The starting design was a 120-residue nanobody directed against a DUF771 domain-containing protein from Staphylococcus. It sat across a helical stretch of the target and a neighbouring loop, using all three of its complementarity-determining regions (CDRs).

Target sequence: MTTKTWWSMEDLMNESNESRKWIKDNLIKNEEVWKEIESFSYLPKHNNDEYRFVGTKMRAFLENNFKRLKEG

Starting nanobody: QVQLQESGGGLVQAGGSLRLSCAASGSDSWLDIMGWYRQAPGKQRELVAHSVGPGYTEYADSVKGRFTISRDNAKNTVYLQMNSLKPEDTAVYYCNAKDHGSGRTVYNYWGQGTQVTVSS

Here is the predicted structure of the unmutated complex.
């Protein structure tokens, strides 16, 4: 498990045990979910950019919303 | 593998509207950034609009308030609604998509372009 403060997409995939496609479909494309995580999420905006997430907040969100996200 | 196909270009009078579409094929997931660039004769290609994800869009100053970018995730398609068109909007409009892979790999895709001509 990562102890990083800022997570990459790969860190999020590893911590959630979900694919890149699942994360895009269920956390980013879903507007209701996105509204809840956007304040601690960074999407790449140009060529040299990368995904970033605030790890502690994302972990708490995943823990608190497990059933909602899996049923989705 | 990923292919972008533009449509919706054409000839329109100043003040008119057009809606460009760009359909992406060859990818199961949506692309991280989709957008539009344009190039007029004798000029460099310039960004018109791009959409990163929900809630983030960026527009060139010259089109802000007149053009609207949107995405249809179910169809893997991006749209550009162009209103209040001016002769200076005349250009070839190119669809662009970027997708970020493992490490620092960025895949960059371009469509073939669609002509927009705005007559006075």

Residues were numbered sequentially along each chain, without an antibody numbering scheme. In CDR1, Trp30 lay against target Lys24 and Lys29, while Asp32 formed a salt bridge with target Lys24 and a hydrogen bond with target Tyr51. In CDR2, Pro54 rested on target Ile28 and Trp34. Binder Ile33, Val52 and Tyr56 gathered around target Lys45 in the loop. In CDR3, His100 met the same loop, and Asp99 and Arg104 formed salt bridges with target Lys24 and Glu50, respectively. All structures and outcomes were computed rather than measured, each effect coming from a comparison of modelled interfaces.

Round 1 introduced D28N and S29Q into the starting design, and affinity was predicted to hold steady. Both CDR1 residues had engaged target Lys21, Asp28 through a backbone hydrogen bond and Ser29 through close contact. The new amides only grazed that helix, and binder Trp30 lost its backbone hydrogen bond to target Lys24. These contacts appeared to contribute little, and the starting design remained the running best.

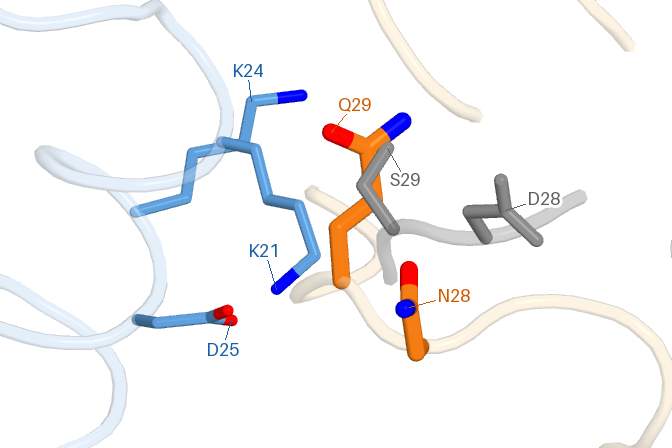
D28N and S29Q beside target Lys21, Lys24 and Asp25, with old side chains in gray, new ones in orange and target residues in blue. Here and below, any dashes link polar atoms that lie close in one sampled model; the text counts only contacts that most of the models share.

Engineered into the running best in round 2, G101L and S102R preserved predicted binding. Like their predecessors, both CDR3 residues stayed at the margin, near target Glu10. Binder Asp99 gained a salt bridge with target Arg20 and the Gly103 backbone bonded to target Glu10, while framework Asn73 left target Lys29. With no net benefit, the pair was set aside.

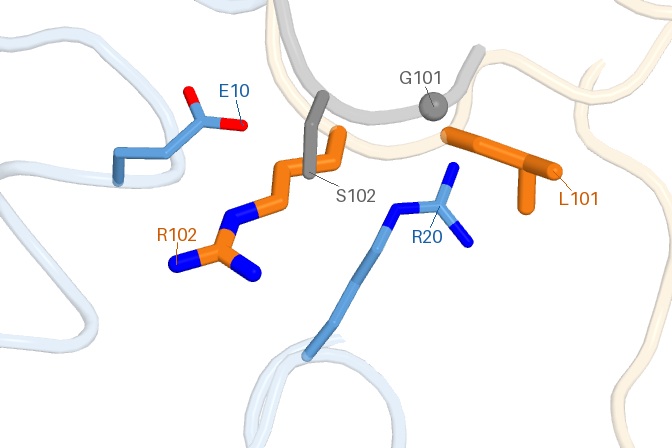
G101L and S102R with target Glu10 and Arg20.

For S29G with G103K in round 3, the prediction was, in a word, neutral. Removing the serine side chain weakened contact with target Lys21, and the new lysine only brushed target Glu10 despite their opposite charges. Several contacts elsewhere lapsed without apparent cost, including that of binder Val52 with target Leu43. Neither mutation was kept.

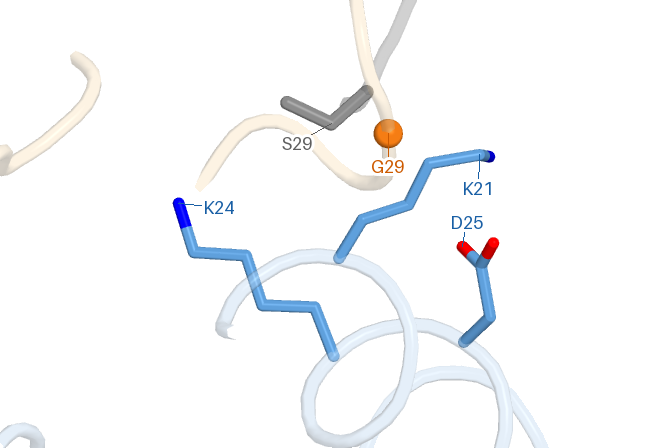
S29G with target Lys21, Lys24 and Asp25.

Round 4 considered G55T, which raised predicted affinity relative to the running best. Gly55 in CDR2 had made no consistent contact. Threonine lay against target Glu31 and Trp34 and formed hydrogen bonds with target Trp34 and Glu38, and the adjacent binder Pro54 now reached target Glu31 too. A small side chain bearing both a methyl and a hydroxyl probably suited this partly aromatic, partly acidic surface. G55T was carried forward.

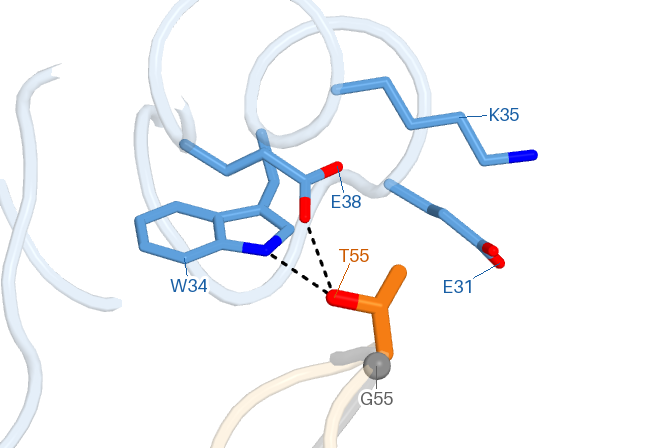
G55T with target Glu31, Trp34, Lys35 and Glu38.

When the binder carried G53Y in round 5, its predicted affinity fell. Gly53 had been in faint contact with target Ile28 and Leu43, and the tyrosine variant could not be placed reliably on the target. The ring may have lacked room, or the CDR2 turn may have needed the backbone freedom of glycine. Gly53 was retained.

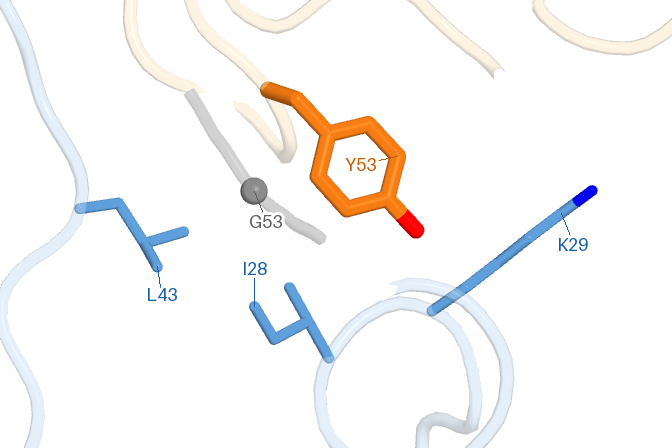
G53Y with target Ile28, Lys29 and Leu43.

Built into the running best in round 6, R104P and N108K left modelled binding about the same. Proline gave up the salt bridge to target Glu50 and found no other partner, while Lys108 only approached target Asn47. The salt bridge thus seemed dispensable in this background, although compensation by the lysine could not be excluded. The pair was not adopted.

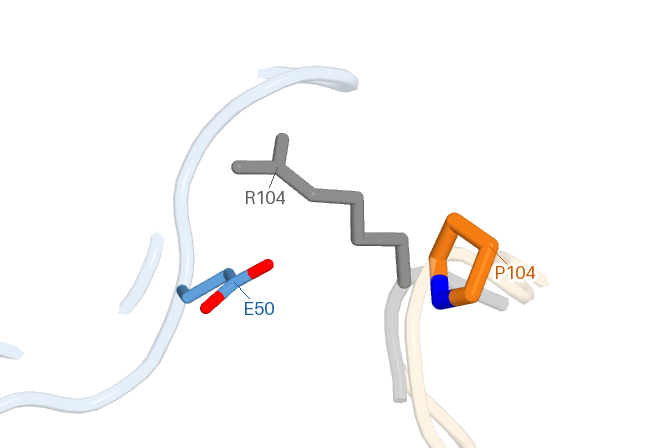
R104P with target Glu50.

In round 7, the computed effect of N108D was neutral. Neither asparagine nor aspartate engaged the target consistently from this CDR3 position, so the added charge had no evident partner. Binder Asp32 and Thr55 drew back from target Tyr51 and Glu31, respectively, without apparent penalty. The running best was unchanged.

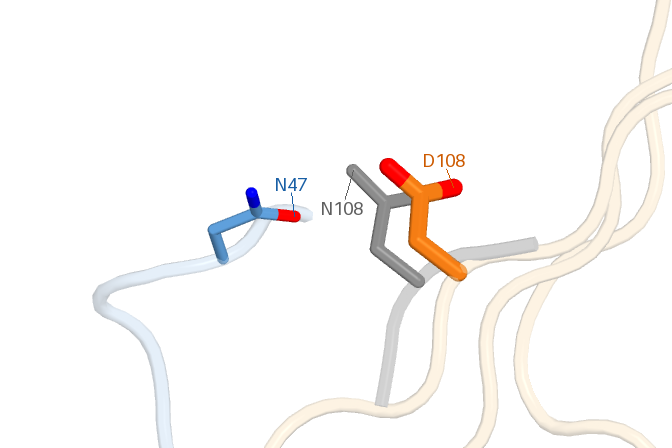
N108D with target Asn47.

Round 8 examined V106Q, and predicted affinity rose. Valine had rested against target Asn47, whereas glutamine only skimmed target His46 and Asn47. The gains lay elsewhere in CDR3: His100 met target Tyr51, Ser102 bonded to target Glu10, and Arg104 reached target Asn48, although His100 lost its hydrogen bond to the backbone of target His46. The direct contacts did not explain the result, but a polar residue may have let CDR3 settle better beside this polar loop. V106Q joined G55T in the running best.

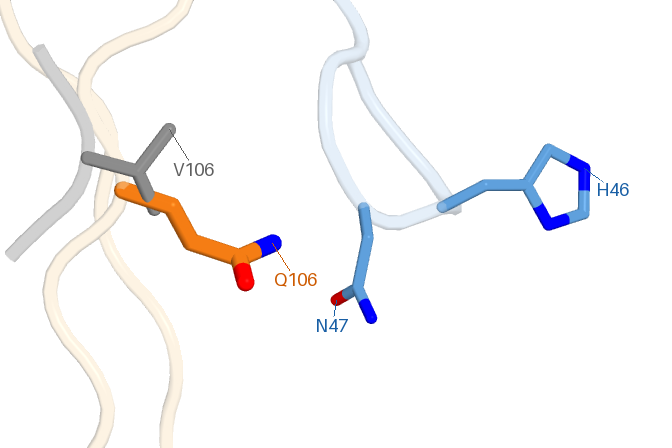
V106Q with target His46 and Asn47.

With G103N in round 9, the binder's affinity was expected to fall. Glycine had lightly touched target Glu10, Asp49 and Glu50, and asparagine stayed near only Glu10. Binder Ser102 lost its bond to target Glu10, and binder Arg104 moved from target Asn48 toward the similarly charged target Arg52. A shift in CDR3 may have been responsible, though the earlier tolerance of lysine argued against a strict need for glycine. The mutation was dropped.

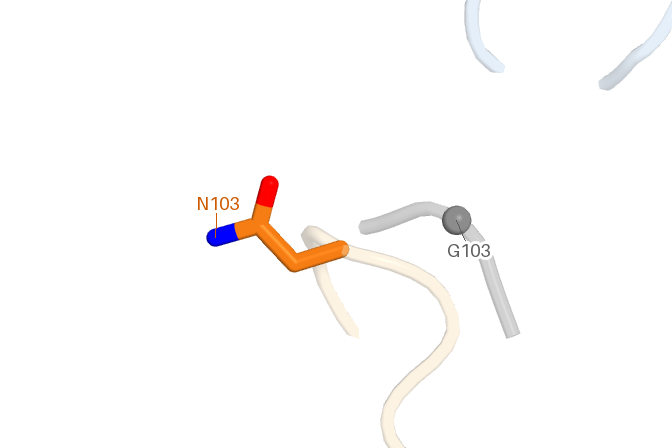
G103N with the old binder laid onto the new pose and no target residue close enough to be drawn.

Placed in the running best in round 10, S29V maintained predicted binding. Serine had by then only grazed target Lys24, whereas valine nestled against target Arg20, Lys21 and Lys24, whose long side chains offer nonpolar surface. However, binder Asp28 and Ser102 lost hydrogen bonds to target Lys21 and Glu10, respectively. Gains and losses may have cancelled, and Ser29 was kept.

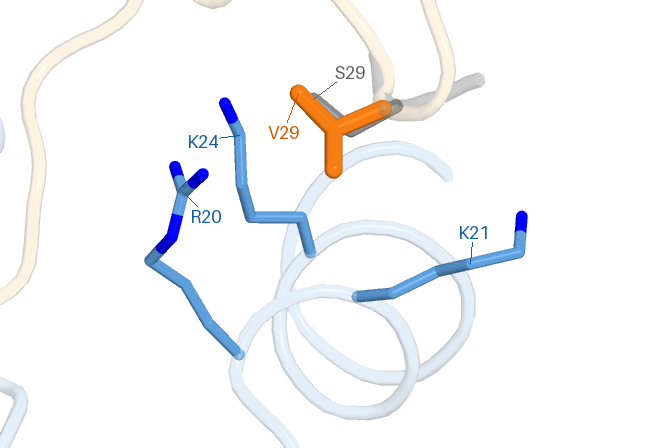
S29V with target Arg20, Lys21 and Lys24.

The prediction for W30Y with H100Y in round 11 was, in short, better. Tyr30 kept the tryptophan's backbone hydrogen bond to target Lys24 and its contacts with target Ile28 and Lys29, adding a backbone bond to target Asp25 and closer contact with Lys24. Tyr100 kept the histidine's contacts with target Pro44 and Tyr51, extended to target Asp49 and restored the bond to the backbone of target His46. A ring with a polar tip plausibly suited both mixed surfaces, but the two contributions could not be separated. Both mutations were carried forward.

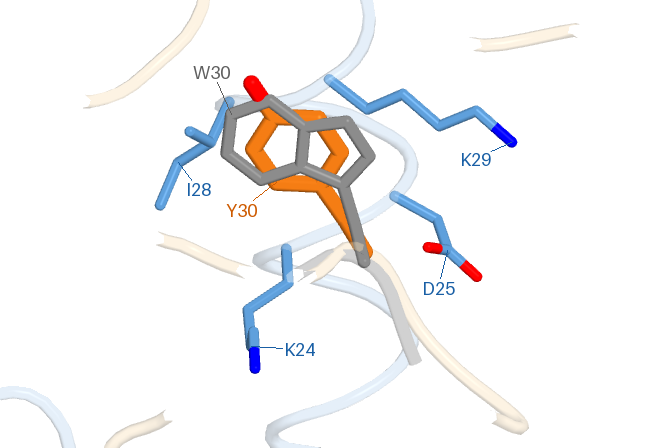
W30Y with target Lys24, Asp25, Ile28 and Lys29.

Round 12 turned to G103Y, which neither raised nor lowered predicted affinity. The glycine's backbone hydrogen bond to target Glu10, acquired in the previous round, gave way to a glancing contact. Because so large a residue was tolerated, bulk alone was unlikely to explain the earlier asparagine result. Gly103 stayed.

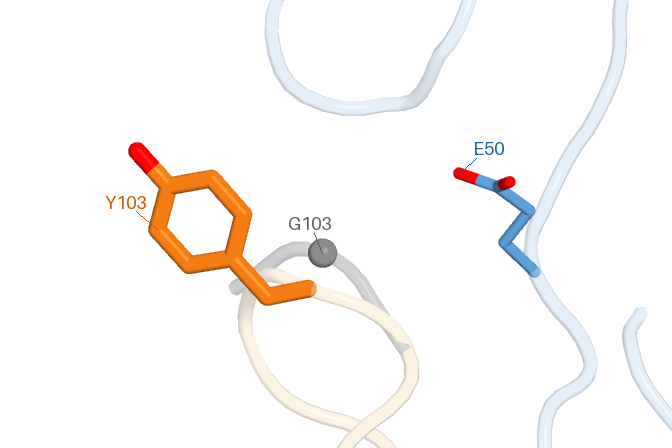
G103Y with target Glu50.

When the binder carried S102Y in round 13, modelled affinity held level. Serine had been only loosely associated with target Glu10 and Arg20, and tyrosine lay against Glu10. Binder Gln106 gained a hydrogen bond to target Asn47, but binder Gly103 lost its bond to Glu10, suggesting an even exchange. The mutation was not retained.

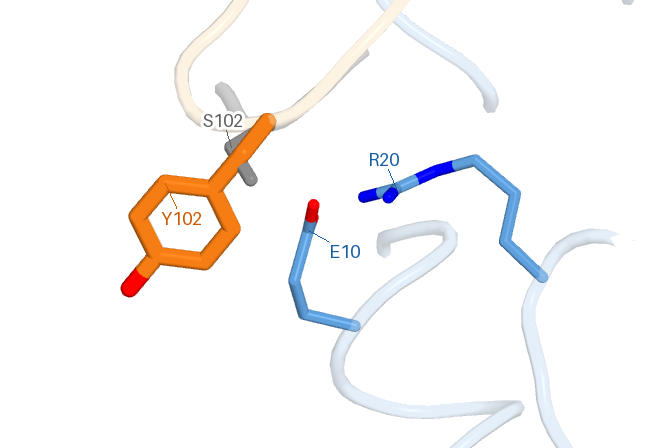
S102Y with target Glu10 and Arg20.

Engineered into the running best in round 14, Y30Q and R104Q greatly loosened predicted binding. Gln30 formed a hydrogen bond with target Asp25 but lost the ring's contacts with target Lys24, Ile28 and Lys29. Gln104 stayed against target Asn48 and Glu50 without the salt bridge, and binder Asp32 and Thr55 also lost contacts. Since removing Arg104 had been tolerated in round 6, loss of the aromatic ring was the likelier cause, though neither mutation was tested alone. Both were discarded.

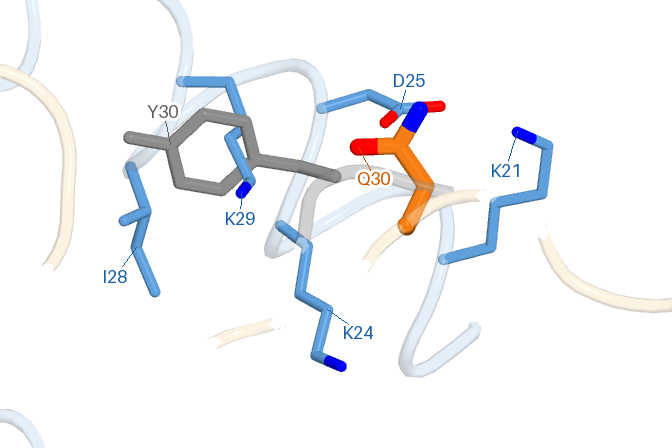
Y30Q with target Lys21, Lys24, Asp25, Ile28 and Lys29.

In round 15, the computed verdict on S102P was neutral. Proline turned the serine's faint contact with target Arg20 into a closer one, while binder Gly103 again lost its bond to target Glu10. The tip of CDR3 appeared to accept even a rigid residue, and the running best stood.

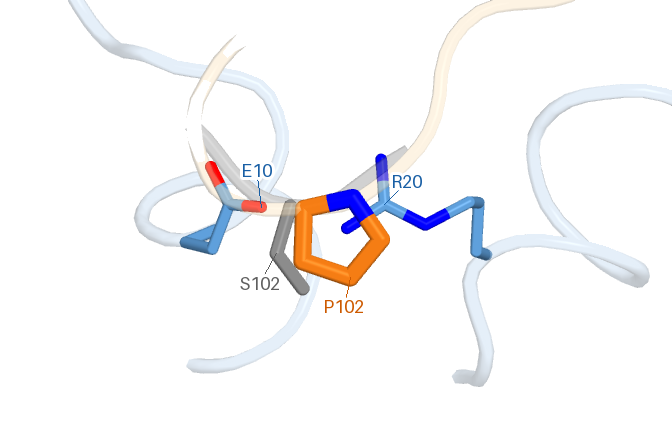
S102P with target Glu10 and Arg20.

Round 16 considered I33Y with S102R, and predicted affinity was raised substantially. Tyr33 lay against target Lys45, as isoleucine had, and binder His50 now met that lysine too. Arg102 made closer contact with target Glu10 than serine had, though without a salt bridge. Binder Gln106 formed hydrogen bonds with target Asn47 and the backbone of target Asn48, and binder Arg104 moved away from target Arg52, while binder Tyr100 left target Tyr51.

Aromatic rings pair well with lysine, through both its hydrocarbon stem and its charge, and S102R had been part of a neutral pair in round 2. These points suggested Tyr33 as the main contributor, but no variant isolated it. Both mutations entered the running best.

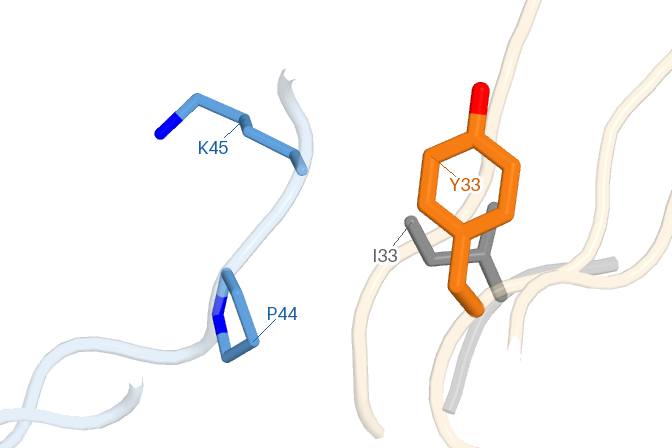
I33Y with target Pro44 and Lys45.

With P54G and Y100I in round 17, the binder's affinity was predicted to fall sharply. Pro54 had covered target Ile28, Glu31 and Trp34, and Tyr100 had lain along target Pro44, Lys45 and Asp49 while bonding to the backbone of target His46. The variant yielded no dependable binding geometry, so its contacts could not be assessed. Glycine would remove a rigid nonpolar ring and isoleucine an aromatic, hydrogen-bonding side chain, and either loss could have mattered. Neither mutation was kept.

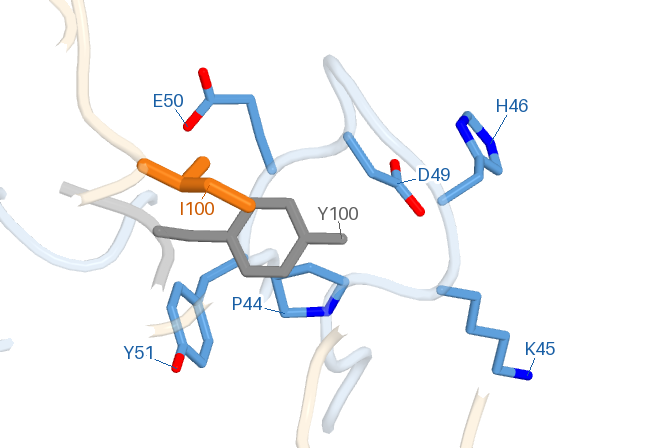
Y100I with target Pro44, Lys45, His46, Asp49, Glu50 and Tyr51.

The best design overall was that of round 16, carrying W30Y, I33Y, G55T, H100Y, S102R and V106Q. Its interface was modelled with confidence, and it was predicted to bind far better than the starting design.

Final nanobody: QVQLQESGGGLVQAGGSLRLSCAASGSDSYLDYMGWYRQAPGKQRELVAHSVGPTYTEYADSVKGRFTISRDNAKNTVYLQMNSLKPEDTAVYYCNAKDYGRGRTQYNYWGQGTQVTVSS

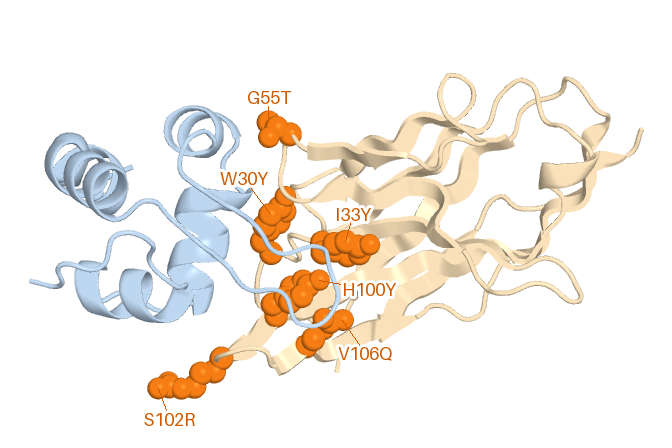
The whole final complex, with the target in pale blue, the binder in pale orange and side chains that differ from the start as orange spheres.

Taken together, the predictions favored a binder that held both the target's helical surface and its loop. On the helical side, they favored an aromatic residue at binder position 30 against target Lys24, Ile28 and Lys29, proline at 54 over target Ile28 and Trp34, and threonine at 55 bonding to target Trp34 and Glu38. The salt bridges from binder Asp32 and Asp99 to target Lys24 were present in both the starting and final designs but were never tested by mutation. On the loop side, the predictions favored tyrosines at binder positions 33 and 100 around target Lys45, and glutamine at 106 beside target Asn47 and Asn48. The evidence for positions 30, 33, 54 and 100 came only from paired mutations.

Binder positions 28, 29, 101, 102 and 108 appeared permissive, and extra contact or charge there did not reliably help. The predictions argued against a bulky residue at 53, asparagine at 103, and paired changes that removed the rings at 30, 54 or 100.